Reading a nanobody interface, change by change

A lone tyrosine, the only aromatic residue in the site, sits on a helix amid a largely acidic patch of our target, a bacterial Pleckstrin homology domain-containing protein from Thermoplasmata. The binder is a nanobody of 123 residues. Nothing here is measured in a lab: every structure and every outcome is a computed prediction.

The target sequence: MGLTKKDLTVDDEGIIIDHSLVSLTLPYSEIEDAVLVDEESFKLGHVVSGEKTDRRYIGKYVNSAFGIYTMYAYADVPKFIVVTYGGGKTLVFNLPTVSATEKTAEKMGAVSE

The starting nanobody: QVQLQESGGGLVQAGGSLRLSCAASGRGSRPVVWGWFRQAPGKEREFVTAITNISDSTNYADSVKGRFTISRDNAKNTAYLQMNSLKPEDTAVYYCAGLRGGISSSESDYAYWGQGTQVTVSS

Here is the predicted structure of the unmutated complex.
Amino acid sequence: MGLTKKDLTVDDEGIIIDHSLVSLTLPYSEIEDAVLVDEESFKLGHVVSGEKTDRRYIGKYVNSAFGIYTMYAYADVPKFIVVTYGGGKTLVFNLPTVSATEKTAEKMGAVSE
Amino acid sequence: QVQLQESGGGLVQAGGSLRLSCAASGRGSRPVVWGWFRQAPGKEREFVTAITNISDSTNYADSVKGRFTISRDNAKNTAYLQMNSLKPEDTAVYYCAGLRGGISSSESDYAYWGQGTQVTVSS
């Protein structure tokens, strides 16, 4: 039952983000690694383009660990799924709750840190 | 390097049941799809069943539908194959396989393989 438009979908085939600031279709076959991290294990870095607000982190970001990477997250959820794909590119995302983020990480075969 | 290890194989009389397990370990992200394949003496390895971690989606070979049930436990990184109403024709080495992609019945899509476990069904 689809009640509202979802900008992020994790389904049987992969991850789809369809947002004005981030558009990404990522089949599981292109995912090289997935890791669940807490906020304290992860440095957000700086916004290259997009938004960084009290509510959302969306766009292209940069830090020393990943270089330029794609961010799609809720700022008040202190867990992140870090996905390496397509020969070393990085997507960092979460879902609206810690529980949903953790459950999705399990489904994707992510390793917890 | 993800490692898959099967267990639960053995000798059983026709009409009996066995439960196979496959556990993933080692370094790296775990499978998103678990598959079971089997190879009978003198035959090519064939698809038995597969399941995705994401939804309830499963796929079964026609020869095992209604008798075999695949399941998985995402938190334990383990898949299971319940084999009921076993027939002598089910005698084979059973292999667990894994992939990070969409569900598939094609052996060439699977990147991770176990060593196999022997299932022998006597008449």

Residues are numbered sequentially along each chain, without an antibody numbering scheme. In the starting model, the binder's CDR1 loop meets the tyrosine, Y28, along with target D33, A34, M108 and G109. CDR2 lies against target D11, D12, Y28 and K107, and CDR3 reaches the backbone of target S29.

(1) Q: Is the S57T variant predicted to be a weaker or stronger partner for the target? A: Apparently neither. In CDR2, binder S57 only grazes target D12. Threonine hydrogen-bonds to that aspartate, and binder T52 gains a hydrogen bond and packing there too. The added contacts bring no clear benefit, so the starting design remains the best design so far.

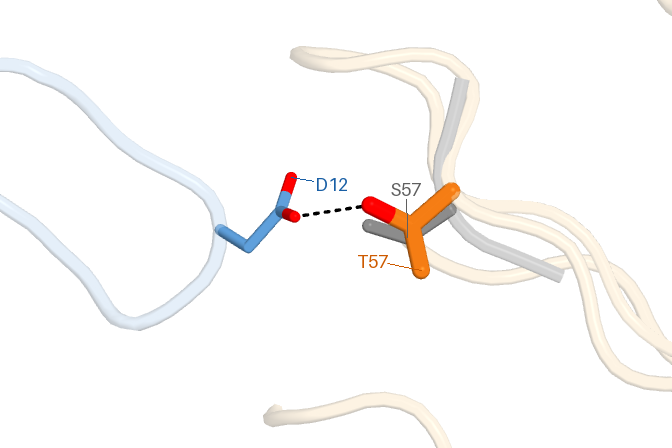
S57T beside target D12, with the old side chain in gray, the new one in orange and the target in blue. Only one of the repeated predictions is pictured each time, with dashes for its possible hydrogen bonds; the description keeps to bonds found in a majority of the models.

(2) Q: Is S55T likely to make the binder stickier toward the target? A: No, it is predicted to be less sticky. Binder S55, in CDR2, hydrogen-bonds to target D12 through both backbone and side chain. With threonine, the binder cannot be placed reliably. The hydroxyl survives this change, so the extra methyl group may be crowding a close fit.

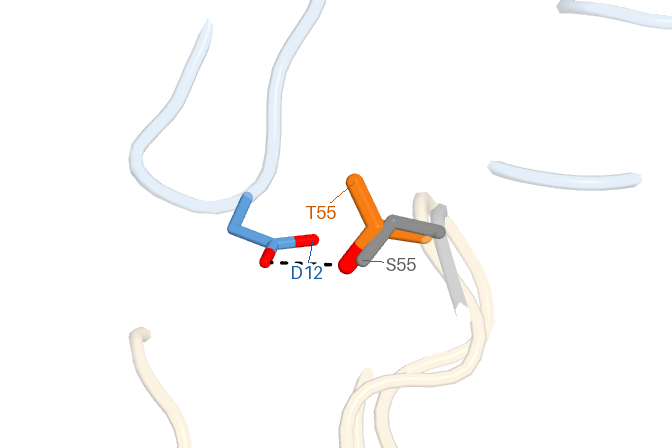
S55T, shown with target D12.

(3) Q: Could T52Y cost the binder some of its grip on the target? A: Yes, the modelled grip loosens. Binder T52 in CDR2 lightly touches target D12, and the tyrosine candidate has no dependable bound arrangement. An aromatic ring is plausibly too much to fit beside the aspartate.

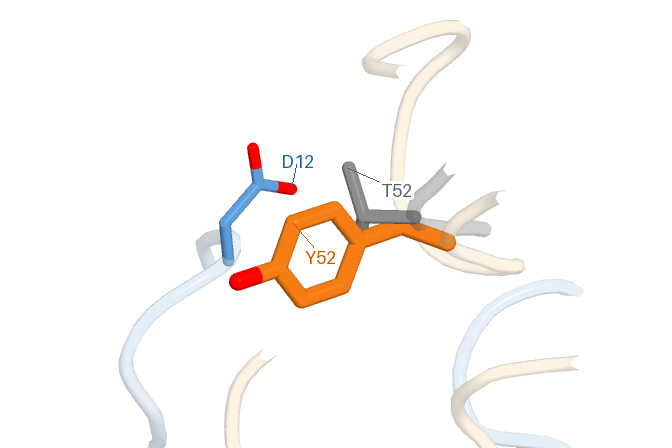
T52Y, shown with target D12.

(4) Q: What's the likely effect of R100H? A: A predicted loss in binding. Binder R100 in CDR3 shares a backbone-to-backbone hydrogen bond with target S29, and with histidine the docking becomes uncertain. Histidine has the same backbone groups, which suggests that arginine's reach or charge also matters.

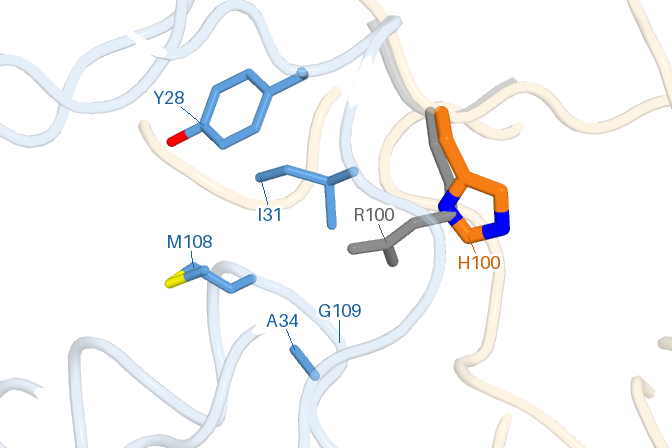
R100H among target Y28, I31, A34, M108 and G109.

(5) Q: Is the W34T variant a weaker or stronger partner? A: Stronger, the prediction says. Neither tryptophan nor threonine at this CDR1 position keeps in contact with the target. Elsewhere, binder S29 gains packing against target A34, while binder N53 and R100 lose their hydrogen bonds to the target backbone. These contacts do not explain the gain, though a smaller residue might let the loops settle differently. W34T is carried forward in the best design so far.

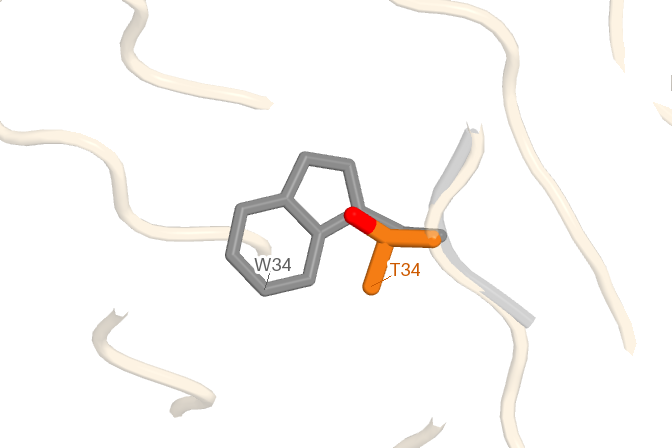
W34T, with no target residue near enough to draw.

(6) Q: Is T52I likely to make the binder stickier? A: No, it is expected to be far less sticky. In the best design so far, binder T52 rests against target D12, whereas the isoleucine candidate finds no convincing fit. As with tyrosine, a small polar side chain gives way to a larger, greasier one, probably a poor neighbor for a carboxylate.

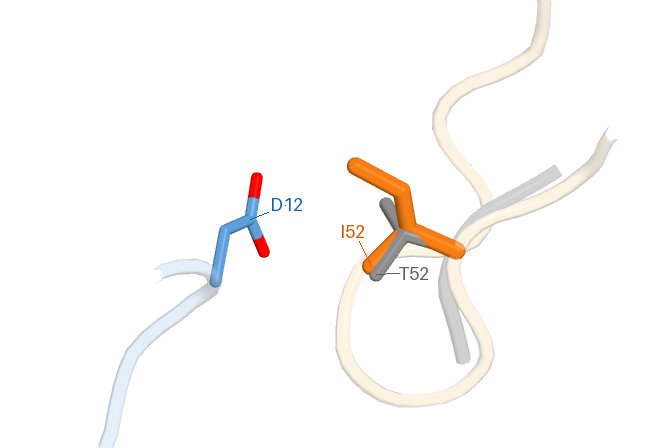
T52I, shown with target D12.

(7) Q: Could S55L cost the binder some grip? A: Yes, the computed grip loosens. Leucine has no hydroxyl to repeat serine's side-chain hydrogen bond to target D12, and the binder's position is left in doubt. Taken with threonine, this suggests a spot with little spare room.

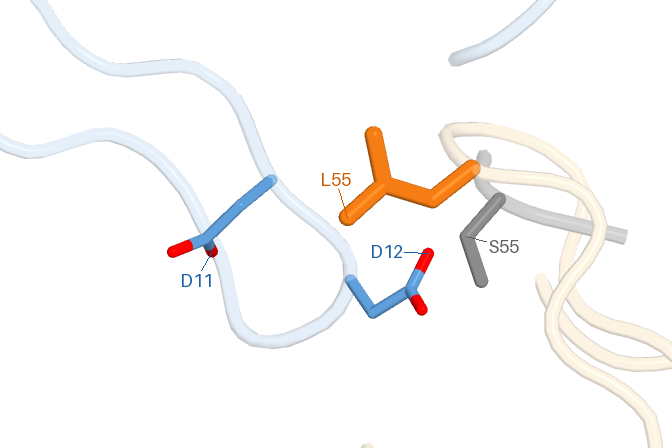
S55L beside target D11 and D12.

(8) Q: What's the likely effect of S55P? A: A large loss in predicted binding, with no trustworthy complex to inspect. Proline lacks both the hydroxyl and the backbone NH that serine can offer target D12. Its ring also restricts the backbone, which may distort CDR2.

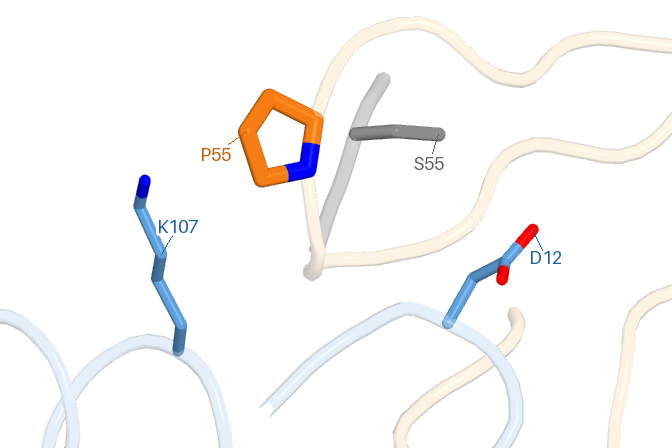
S55P with target D12 and K107.

(9) Q: Does R100S make a weaker or stronger partner? A: Much weaker, by prediction. Binder R100 now only brushes target Y28, S29, I31 and E32, yet serine leaves the binder without a settled placement. Such light contacts hardly explain the drop. Since histidine also loses, a long, positive side chain may suit this acidic surface.

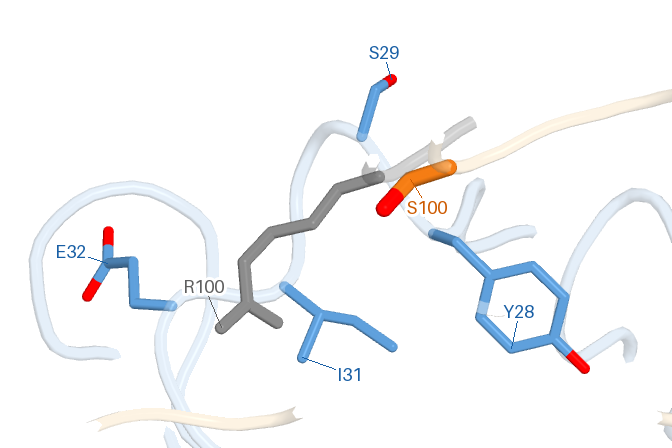
R100S near target Y28, S29, I31 and E32.

(10) Q: Is S29W likely to make the binder stickier? A: No, it is modelled as less sticky. Binder S29 in CDR1 lies against target D33 and A34 and hydrogen-bonds to both. Tryptophan gives up those bonds, spreads over target Y28, I31, D33, A34 and G109, and hydrogen-bonds to the backbone of target M108. Binder T52 also gains a hydrogen bond to target D12. Perhaps accommodating the bulky ring costs more than the wider contact returns.

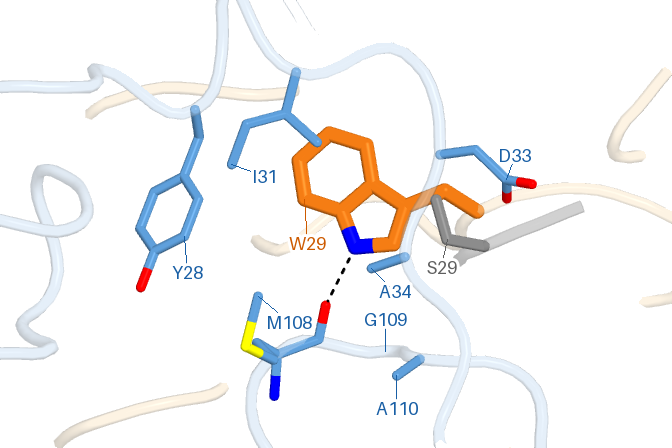
S29W among target Y28, I31, D33, A34, M108, G109 and A110.

(11) Q: Could I54L cost the binder some grip? A: Yes, the predicted grip loosens sharply. Binder I54 in CDR2 nestles against target D11, D12, Y28, K107 and M108, and with leucine no reliable binding mode emerges. The two are isomers, so shape is the likely reason: isoleucine branches closer to the backbone.

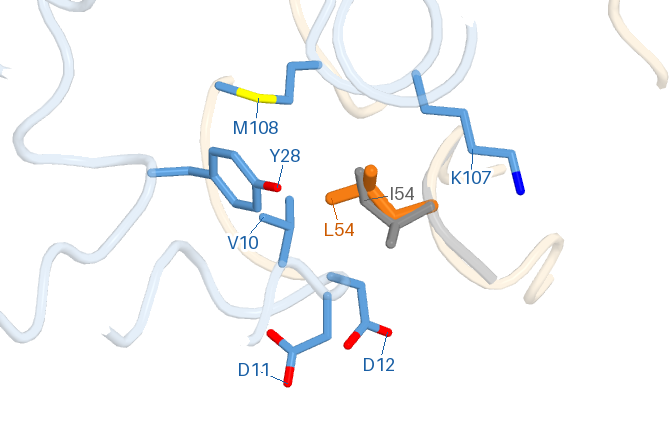
I54L among target V10, D11, D12, Y28, K107 and M108.

(12) Q: What's the likely effect of S57Y? A: A large computed loss in binding. Binder S57 just skims target D12, and the tyrosine candidate cannot be seated with any certainty. Threonine is tolerated here in the starting design, so the trouble is probably the size of the ring.

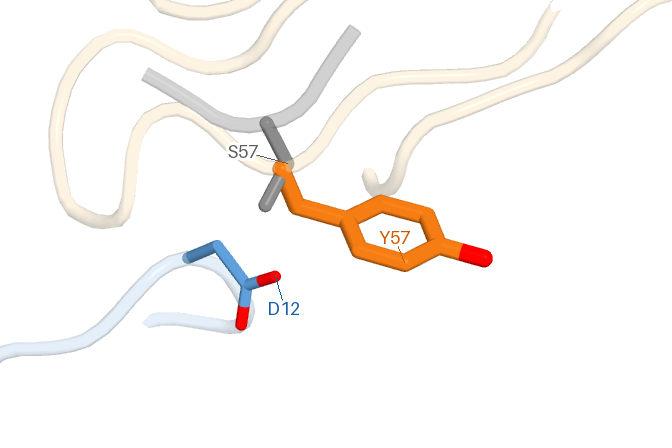
S57Y, shown with target D12.

(13) Q: Is the G102K variant a weaker or stronger partner? A: Stronger, as modelled. Binder G102 in CDR3 makes no lasting contact, while lysine reaches out to lie against target E13. A positive side chain should suit a glutamate, although the modelled contact is packing and a salt bridge is not established. G102K joins W34T in the best design so far.

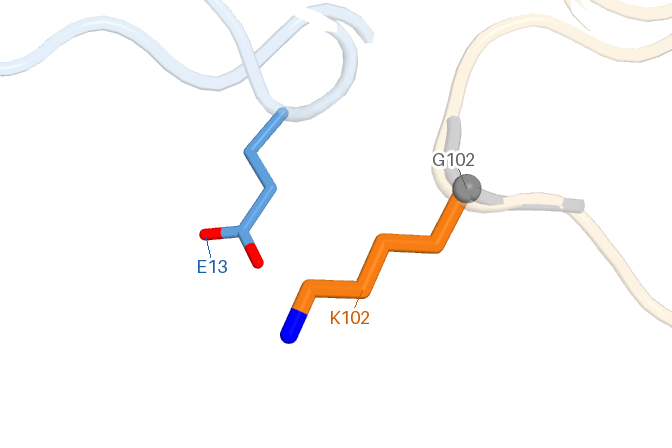
G102K beside target E13.

(14) Q: Is S29L likely to make the binder stickier? A: Yes, it is predicted to be stickier. Leucine gives up serine's hydrogen bonding to target D33, keeps the packing against D33 and A34, and extends it to I31 and E32. Binder R100 now leans on target Y28 and hydrogen-bonds to the backbone of target M108, while binder I54 loses touch with M108. Leucine may fill space that serine leaves empty without tryptophan's bulk. This change is also kept.

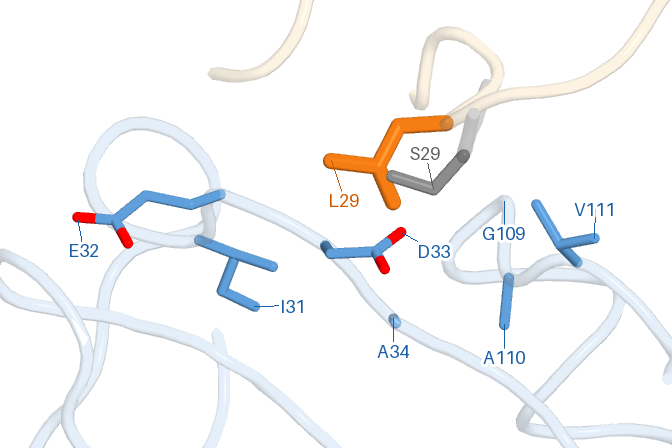
S29L with target I31, E32, D33, A34, G109, A110 and V111.

(15) Q: Could N53L cost the binder some grip? A: Yes, a great deal of its expected grip. Binder N53 in CDR2 sits against target K107 and hydrogen-bonds to its backbone. Leucine is similar in size but cannot make that bond with its side chain, and the bound geometry becomes unclear. The amide is probably what counts.

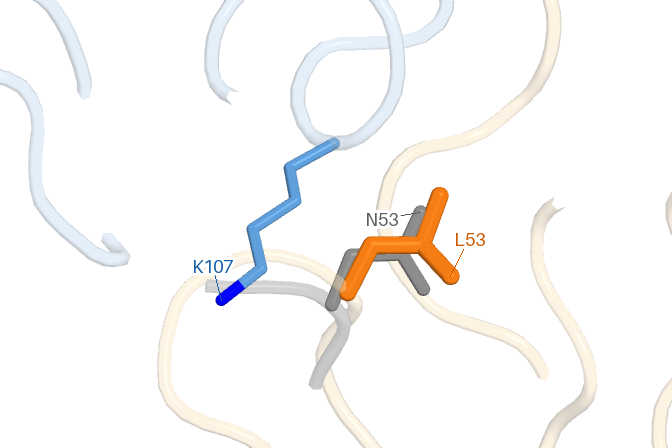
N53L beside target K107.

(16) Q: What's the likely effect of G101H? A: A loss in predicted binding. Binder G101 in CDR3 makes only glancing contact with target D12 and Y28. Histidine forms no stable contact of its own, and binder I54 comes away from target Y28. A side chain here may disturb the neighboring packing, and glycine stays.

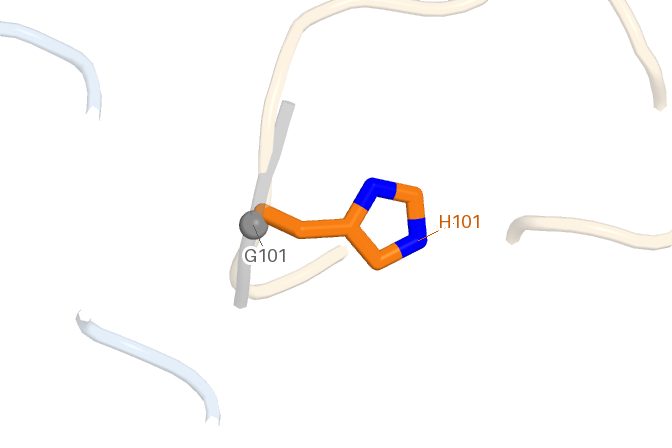
G101H, with no target residue near enough to draw.

The best design overall is W34T + G102K + S29L. It is predicted to bind far better than the start, and its interface is modelled with confidence.

Its sequence: QVQLQESGGGLVQAGGSLRLSCAASGRGLRPVVTGWFRQAPGKEREFVTAITNISDSTNYADSVKGRFTISRDNAKNTAYLQMNSLKPEDTAVYYCAGLRGKISSSESDYAYWGQGTQVTVSS

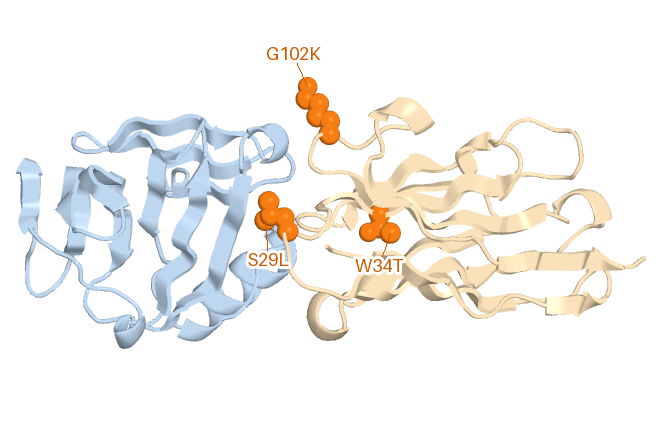
The whole final complex, with the target in pale blue, the binder in pale orange and the side chains that differ from the start as orange spheres.

So what does this target want? The predictions favor a closely fitted CDR2. Small hydroxyl side chains, binder T52 and S55, hydrogen-bond to target D12. The amide of binder N53 meets the backbone of target K107, and binder I54 fits against target V10, D11, D12, Y28 and K107. Binder position 57 accepts serine or threonine.

In CDR1, they favor a medium-sized hydrophobic residue, L29, along target I31 to A34, and threonine over tryptophan at binder position 34, away from direct contact. Binder R30 contacts target G109 and A110, and binder V32 contacts target Y28 and M108, though no candidate tests either position. In CDR3, they favor long, positive side chains around a glycine, with R100 on target Y28 and K102 beside target E13.

The predictions argue against added bulk near target D12, proline at binder position 55, leucine at 53 or 54, a shorter residue at 100, histidine at 101 and tryptophan at 29.